# Reshaping a nanobody against an MGS-like domain

A tryptophan, with its broad aromatic ring, lies in a loop near the start of the target, an MGS-like domain-containing protein from a Candidatus Rokubacteria bacterium. It belongs to the site where our nanobody (VHH) is modelled to sit. All structures here, and all gains or losses in binding, come from computation rather than experiment.

Target sequence: MLDGEEFEHHRWRVGVLAHVGRRRDLVEFLRGNRARVAGWSLVATEETAAVLRAEAGLKTAAVLPDAGPEDRQLRERLVAGEIDALIVLLAPPLRPGGGPDVMPLLHAADIHNIPVATNLATAYCLVMGLAPTDAAACARG

Starting nanobody: QVQLVESGGGLVQAEGSLRLSCLVSGDVSGVFWMGWYRQAPGKQREFVARIESDGSTLYADSVRGRFTISKDNSKKTLYLQMGSLQPEDTAVYYCRLLSSGPYWGQGTQVTVSS

Backbone model:
């Protein structure tokens, strides 16, 4: 009905989270796939959003407040239907490096059947498998 | 352009029934699932029910046994049969489709009076 609401019907809302030491990997991955992900609405912390903006030229649609664990905030949005897919880059298992316990987030994504990547290989599959908005289909009216 | 249009909401007395419909218009491929969410005034939107492409279903605990989700593939329509309605079920109900793109409907109001 309203202009802005119709526009949002075609946009992937993707939560992104990187454990300690993985933020650079996330930024470089999104930068390298900018052509396919530029239309996504990214949900991230301000710290991650700032780096994505500065280094990948990507805007984030929602910034998680710096007031509590980011995995819990993403989970709350996911349960509310505000997340369509997740990219969560985990710390290497050899050293628990800190960063939030993401198992509750991953369990929620499973229960709500939301596509999830927990490594770069799977994130690439998501980028290739989540179809871009088909502008030609919108014009066929 | 893919659009989801909900209908069937309204005012109903407690213990009553309503059937919501969600018509999918436009060309959609690669459907993962379709589902219903609801948002009561002053509350966060919450999951209600989902039906997978293979027909399997999942329900929120608060509605299990009272609500039934179903679909008619030939009409591209998703349904939510709501029985034993209570005032706590009062909300705007939203249809959601996750497929080649993520889509939401505009919502339909359900009001359950005591």
């Amino acid at each position: 009905m309203l202009d802005g609401e119709e526009f949002e019907h075609h946009r992937w809302r993707v939560g992104v989270l990187a454990h300690v030491g993985r933020r650079r990997d996330l930024v470089e991955f999104l930068r390298g796939n900018r052509a396919r992900v530029a239309g996504w609405s990214l949900v991230a912390t301000e710290e991650t959003a700032a780096v994505l903006r500065a280094e990948a030229g990507l805007k984030t649609a929602a910034v998680l407040p710096d007031a509590g664990p980011e995995d819990r905030q993403l989970r709350e949005r996911l349960v509310a239907g505000e997340i369509d897919a997740l990219i969560v880059l985990l710390a290497p298992p050899l050293r628990p490096g800190g960063g939030p316990d993401v198992m509750p987030l991953l369990h929620a994504a499973d229960i709500h059947n939301i596509p999830v990547a927990t490594n770069l290989a799977t994130a690439y599959c998501l980028v290739m498998g989540l179809a871009p908005t088909d502008a030609a289909a919108c014009a066929r009216g | 352009q893919v659009q989801l249009v909900e209908s069937g909401g309204g005012l109903v007395q407690a213990e009553g029934s309503l059937r919501l419909s969600c018509l999918v218009s436009g060309d959609v491929s690669g459907v993962f699932w379709m589902g219903w969410y609801r948002q009561a005034p002053g509350k966060q939107r919450e999951f209600v029910a989902r039906i997978e492409s293979d027909g399997s279903t999942l329900y929120a605990d608060s509605v299990r046994g009272r609500f039934t989700i179903s679909k008619d593939n030939s009409k591209k329509t998703l349904y939510l049969q709501m029985g034993s309605l209570q005032p706590e079920d009062t909300a705007v109900y939203y249809c959601r489709l996750l497929s080649s793109g993520p889509y939401w409907g505009q919502g339909t109001q359900v009001t359950v009076s005591s």

Residues are numbered sequentially along each chain, not by an antibody scheme. The tryptophan is the target's Trp12, and the site also includes loop residues Gly81, Asp84 and Asn113 and helical residues Ala80, Ile111 and His112. The nanobody meets them with both its framework and its CDR loops.

Each trial makes one or more replacements in the parent, the top-ranked design at that point, and is judged against it. Try guessing each outcome from what the old side chain does.

## Trial 1: R96L

The nanobody's Arg96, in CDR3, rests against the target's Gly81, hydrogen-bonds to the backbone of Ile83 and forms a salt bridge with Asp84. Replacing it with leucine is predicted to impair binding, and the variant cannot be placed reliably on the target. Leucine has neither a charge nor side-chain hydrogen-bond donors, so the loss of those polar links is the likely cause.

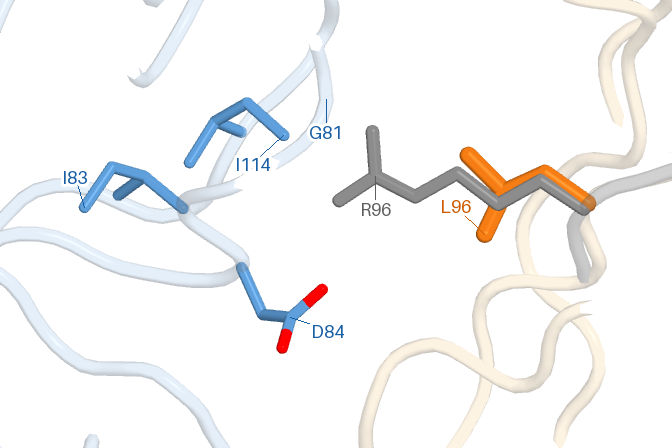
R96L laid onto the parent's pose, with the old side chain in gray, the new one in orange and target residues Gly81, Ile83, Asp84 and Ile114 in blue. The close-ups each come from a single predicted structure, whose polar contacts are dashed; the text goes by what most predictions agree on, which may be fewer bonds.

## Trial 2: Y103F

Tyr103 of CDR3 lies against the target's His10, and phenylalanine keeps its ring while dropping the hydroxyl. The variant ranks worse, with no dependable binding geometry. The hydroxyl may matter, although it has no identified partner in the parent, so the contacts leave this result unexplained.

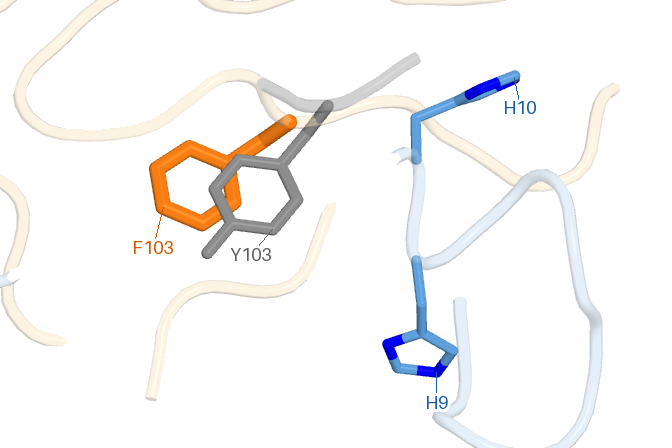
Y103F with target residues His9 and His10.

## Trial 3: F32Y

Phe32, in CDR1, makes no consistent contact with the target. Tyrosine adds a hydroxyl to its ring. Predicted binding is reduced, and the placement of the nanobody becomes uncertain. No lost contact accounts for this, so the effect may be indirect, perhaps through the shape of the loop.

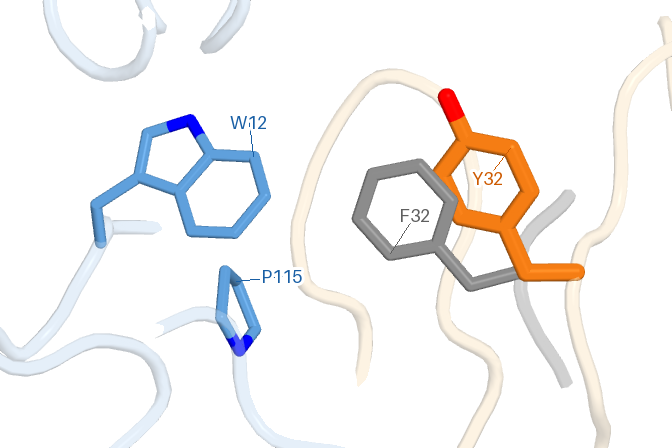
F32Y with target residues Trp12 and Pro115.

## Trial 4: Y103Q

Here Tyr103, the nanobody's contact with target His10, becomes glutamine, which is polar and flexible. This replacement is expected to reduce affinity, and no convincing complex emerges. Since neither a plain ring nor a polar amide substitutes for tyrosine, the position may need ring and hydroxyl together.

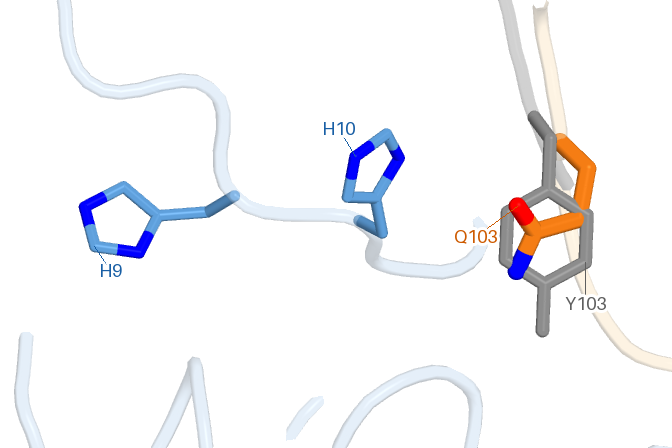
Y103Q with target residues His9 and His10.

## Trial 5: E52S

Glu52 in CDR2 hydrogen-bonds to the target's Asn113. With serine in its place, the design ranks worse and its orientation on the target is unresolved. Serine can form hydrogen bonds too, but it is probably too short to reach the same partner.

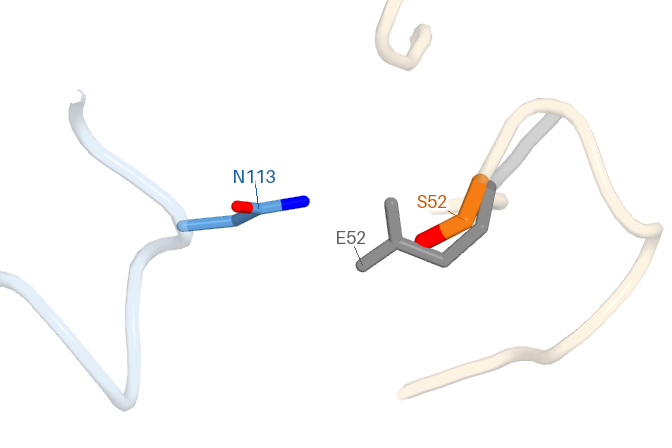
E52S laid onto the parent's pose, with target residue Asn113.

## Trial 6: G101W

Gly101 in CDR3 has no side chain and only grazes the target's Trp12. Putting tryptophan here is predicted to improve binding.

The new ring lies against two stretches of the target, His10 to Trp12 and Ala131 to Asp134. The nanobody's Tyr103 also gains a hydrogen bond to Asp134, while its Pro102 loses contact with Arg11 and its Trp104 with Gly81. A large, flat side chain probably helps by covering surface that glycine leaves bare, enough to outweigh those losses. G101W is carried forward into the new parent.

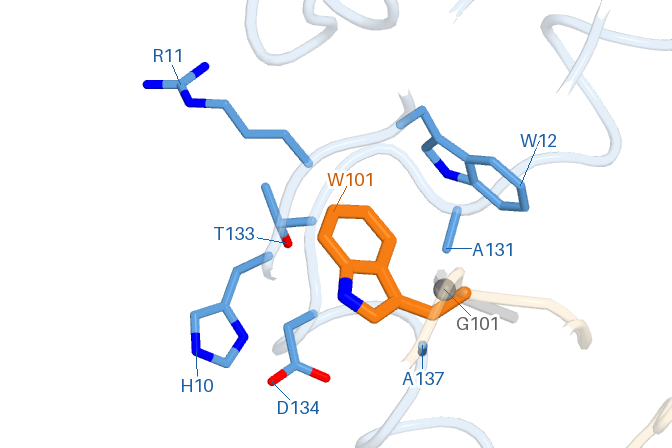
G101W with target residues His10, Arg11, Trp12, Ala131, Thr133, Asp134 and Ala137.

## Trial 7: L58M/L98Y

Two nanobody leucines change together. Leu58 in CDR2, now only brushing the target's Ile111 and His112, becomes methionine. Leu98 in CDR3, which leans on target Trp12, becomes tyrosine. The pair is expected to enhance affinity by a large margin.

Met58 settles against Ile111. Tyr98 keeps the Trp12 contact, extends to Asp84, Ile114 and Pro115, and hydrogen-bonds to the backbone of Asp84, although the nanobody's Pro102 loses touch with that aspartate. Tyrosine plausibly suits this spot because its ring meets nonpolar side chains while its hydroxyl can satisfy a backbone group. Flexible methionine may fit the isoleucine more closely than leucine does. Neither replacement is tried alone, so the gain belongs to the pair, and both join the parent.

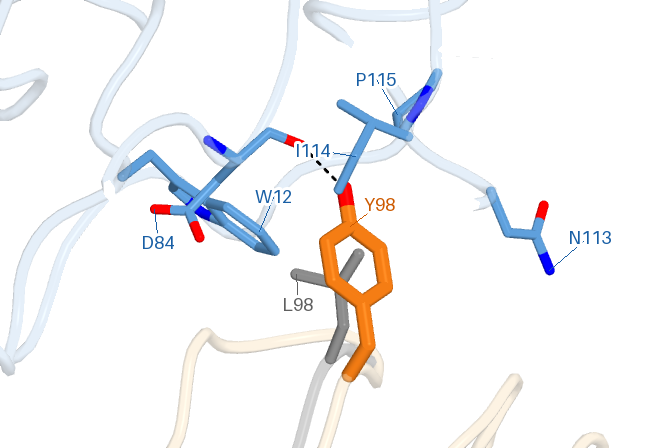
L98Y with target residues Trp12, Asp84, Asn113, Ile114 and Pro115.

## Trial 8: R50Q

Arg50 of CDR2 hydrogen-bonds to the backbone of the target's Ile111 and lies against His112. Glutamine is also a hydrogen-bond donor, but is shorter and neutral. The variant ranks far worse, and no trustworthy arrangement of the two proteins is found. Arginine's reach and charge probably suit the backbone carbonyl at this helix end in a way that an amide cannot match.

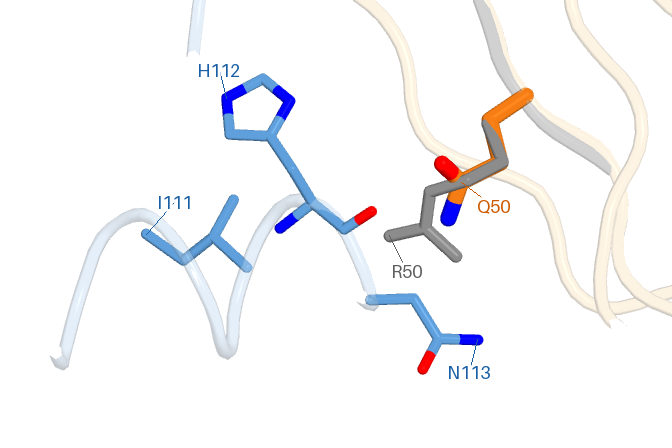
R50Q laid onto the parent's pose, with target residues Ile111, His112 and Asn113.

## Trial 9: E52A

The nanobody's Glu52, still hydrogen-bonded to target Asn113, is now replaced with alanine. Predicted binding is reduced. Ala52 makes no lasting contact with the target, and nearby Arg50 of the nanobody loses its contact with His112. As with serine, a short side chain appears unable to reach Asn113. The glutamate may also help hold Arg50 in position.

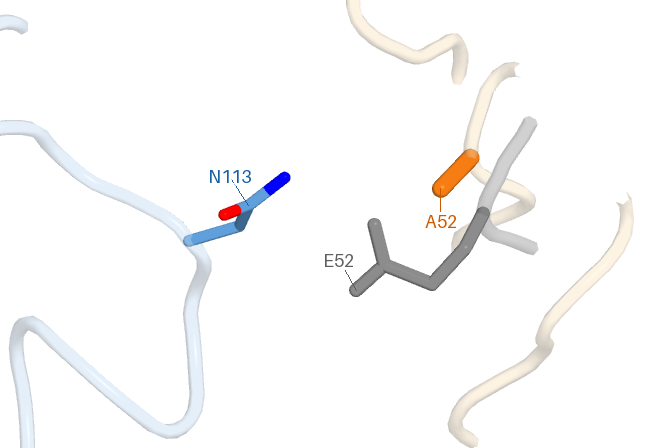
E52A with target residue Asn113.

## Trial 10: E52W/P102L

Tryptophan takes the place of the nanobody's Glu52, the partner of target Asn113, while leucine replaces Pro102, which sits against target Trp12. Together they are predicted to impair binding severely, and the model offers no reliable complex.

Tryptophan lacks the carboxylate that the smaller replacements at position 52 also remove, and leucine gives up proline's constraint on the CDR3 backbone. Either could be responsible, and this trial cannot separate them.

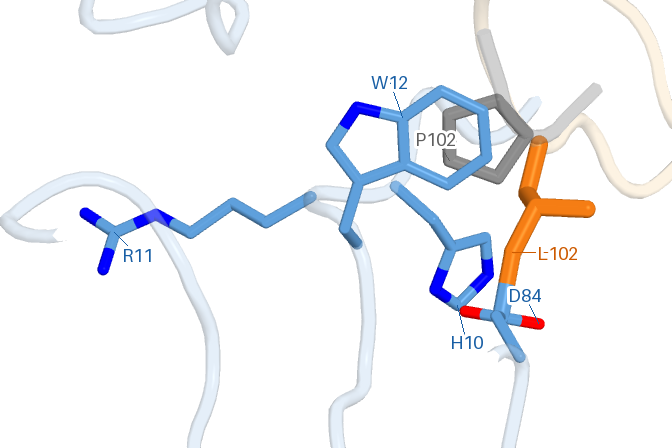
P102L with target residues His10, Arg11, Trp12 and Asp84.

## Trial 11: F32I

Phe32 in CDR1 still has no regular partner on the target, and this time it becomes isoleucine. The design ranks better.

Ile32 makes only a glancing contact with the target's Asn113, too little to explain the gain. A smaller, branched side chain may suit the loop better than an aromatic ring, perhaps by helping to position the nanobody's adjacent Trp33. That would fit the poorer result with tyrosine, although that trial used an earlier parent. F32I is kept.

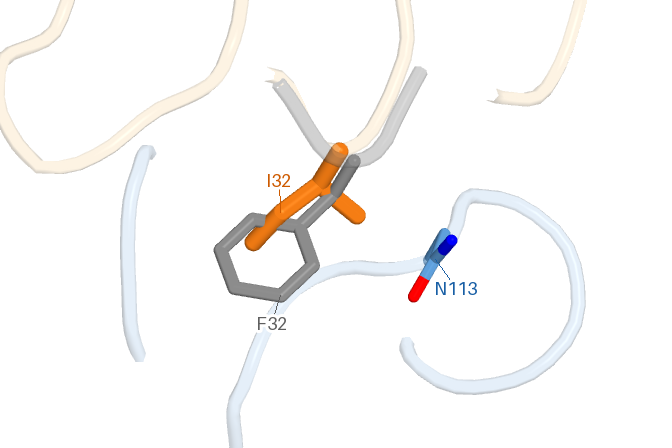
F32I with target residue Asn113.

## Trial 12: R96L

Leucine is tried at position 96 again, in a parent that now carries Ile32, Met58, Tyr98 and Trp101. Arg96 still touches the target's Gly81, hydrogen-bonds to the Ile83 backbone and pairs with Asp84. Predicted binding is sharply reduced, and the nanobody has no well-defined position on the target. The added aromatic contacts apparently cannot make up for the arginine's polar ones.

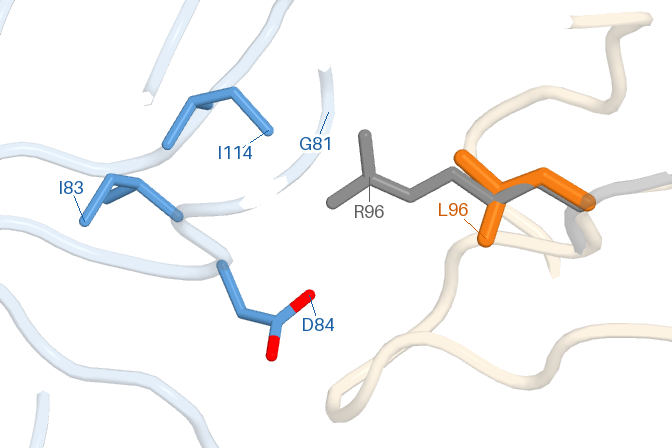
R96L laid onto the parent's pose, with target residues Gly81, Ile83, Asp84 and Ile114.

## Trial 13: Y98R/W101N

In CDR3, Tyr98 becomes arginine and Trp101 becomes asparagine. The tyrosine contacts the target's Trp12, Asp84, Ile114 and Pro115, while the tryptophan spans His10 to Trp12 and Ala131 to Asp134. This combination is expected to reduce affinity greatly, and it yields no credible docked structure.

Arginine could in principle pair with Asp84, but the double replacement removes both rings that flank Trp12. Lost aromatic packing is a likely explanation, though each position's share is unknown.

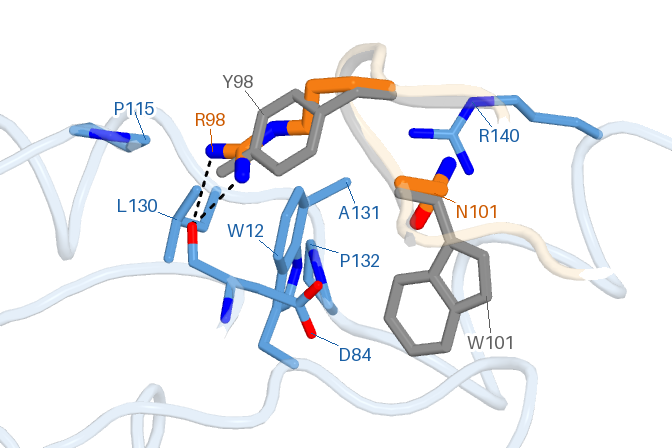
Y98R/W101N with target residues Trp12, Asp84, Pro115, Leu130, Ala131, Pro132 and Arg140.

## Trial 14: R96P

Proline now replaces the nanobody's Arg96, with its links to target Gly81, Ile83 and Asp84. The result ranks far worse, and how it would sit on the target is unclear. Like leucine, proline can supply neither the salt bridge nor the hydrogen bond, which points to a shared cause. It may also distort the strand leading into CDR3.

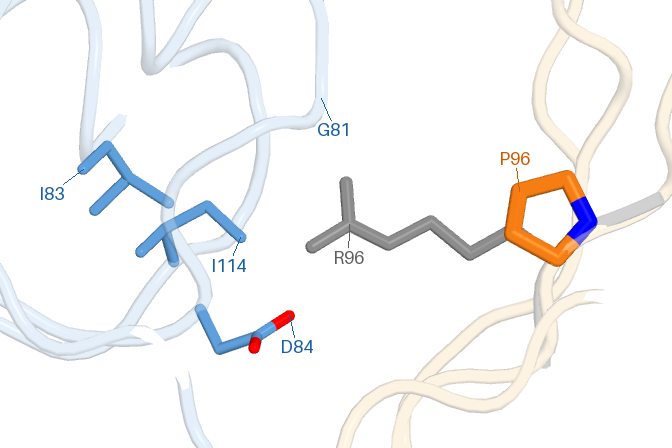
R96P laid onto the parent's pose, with target residues Gly81, Ile83, Asp84 and Ile114.

## Trial 15: P102W

In the current parent, Pro102 of CDR3 nestles against the target's Trp12 and Asp84. Tryptophan here is predicted to impair binding substantially, leaving no clear bound arrangement. It may crowd a space already bordered by the nanobody's Tyr98 and Trp101, or free a backbone that proline holds in shape. The earlier pair containing P102L is consistent with either reading.

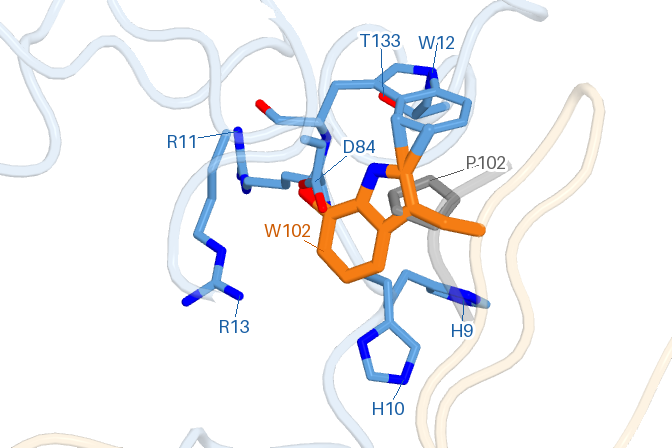
P102W with target residues His9, His10, Arg11, Trp12, Arg13, Asp84 and Thr133.

## The resulting design

The best design overall is F32I/L58M/L98Y/G101W, the parent since trial 11. It ranks far better than the starting nanobody, although its modelled interface is only moderately certain.

Final nanobody: QVQLVESGGGLVQAEGSLRLSCLVSGDVSGVIWMGWYRQAPGKQREFVARIESDGSTMYADSVRGRFTISKDNSKKTLYLQMGSLQPEDTAVYYCRLYSSWPYWGQGTQVTVSS

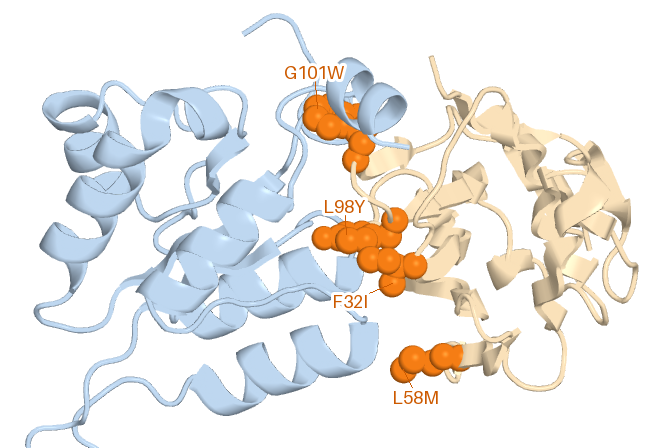
The whole final complex, with the target in pale blue, the nanobody in pale orange and the side chains that differ from the start as orange spheres.

## What this target wants from a binder

The predictions favor aromatic side chains around the target's Trp12. Tryptophan at nanobody position 101 bridges that loop and the stretch from Ala131 to Asp134. Tyrosine at 98 reaches Asp84, Ile114 and Pro115, and is favored jointly with methionine at 58, which lies against Ile111.

They also favor keeping long, charged side chains on the nanobody: Arg96 for Asp84 and the Ile83 backbone, Arg50 for the Ile111 backbone and His112, and Glu52 for Asn113. Proline is preferred at 102, tyrosine at 103 (tested only in the starting design), and isoleucine over an aromatic ring at 32. The nanobody's Trp33, Tyr37, Gln44, Phe47 and Trp104 add contacts, as do Ser29 and Ser100 in the final model, but none is varied here.

The changes to avoid, on this computed evidence, are shortening or neutralizing the charged residues, exchanging both rings at 98 and 101 for polar side chains, and adding bulk at 102.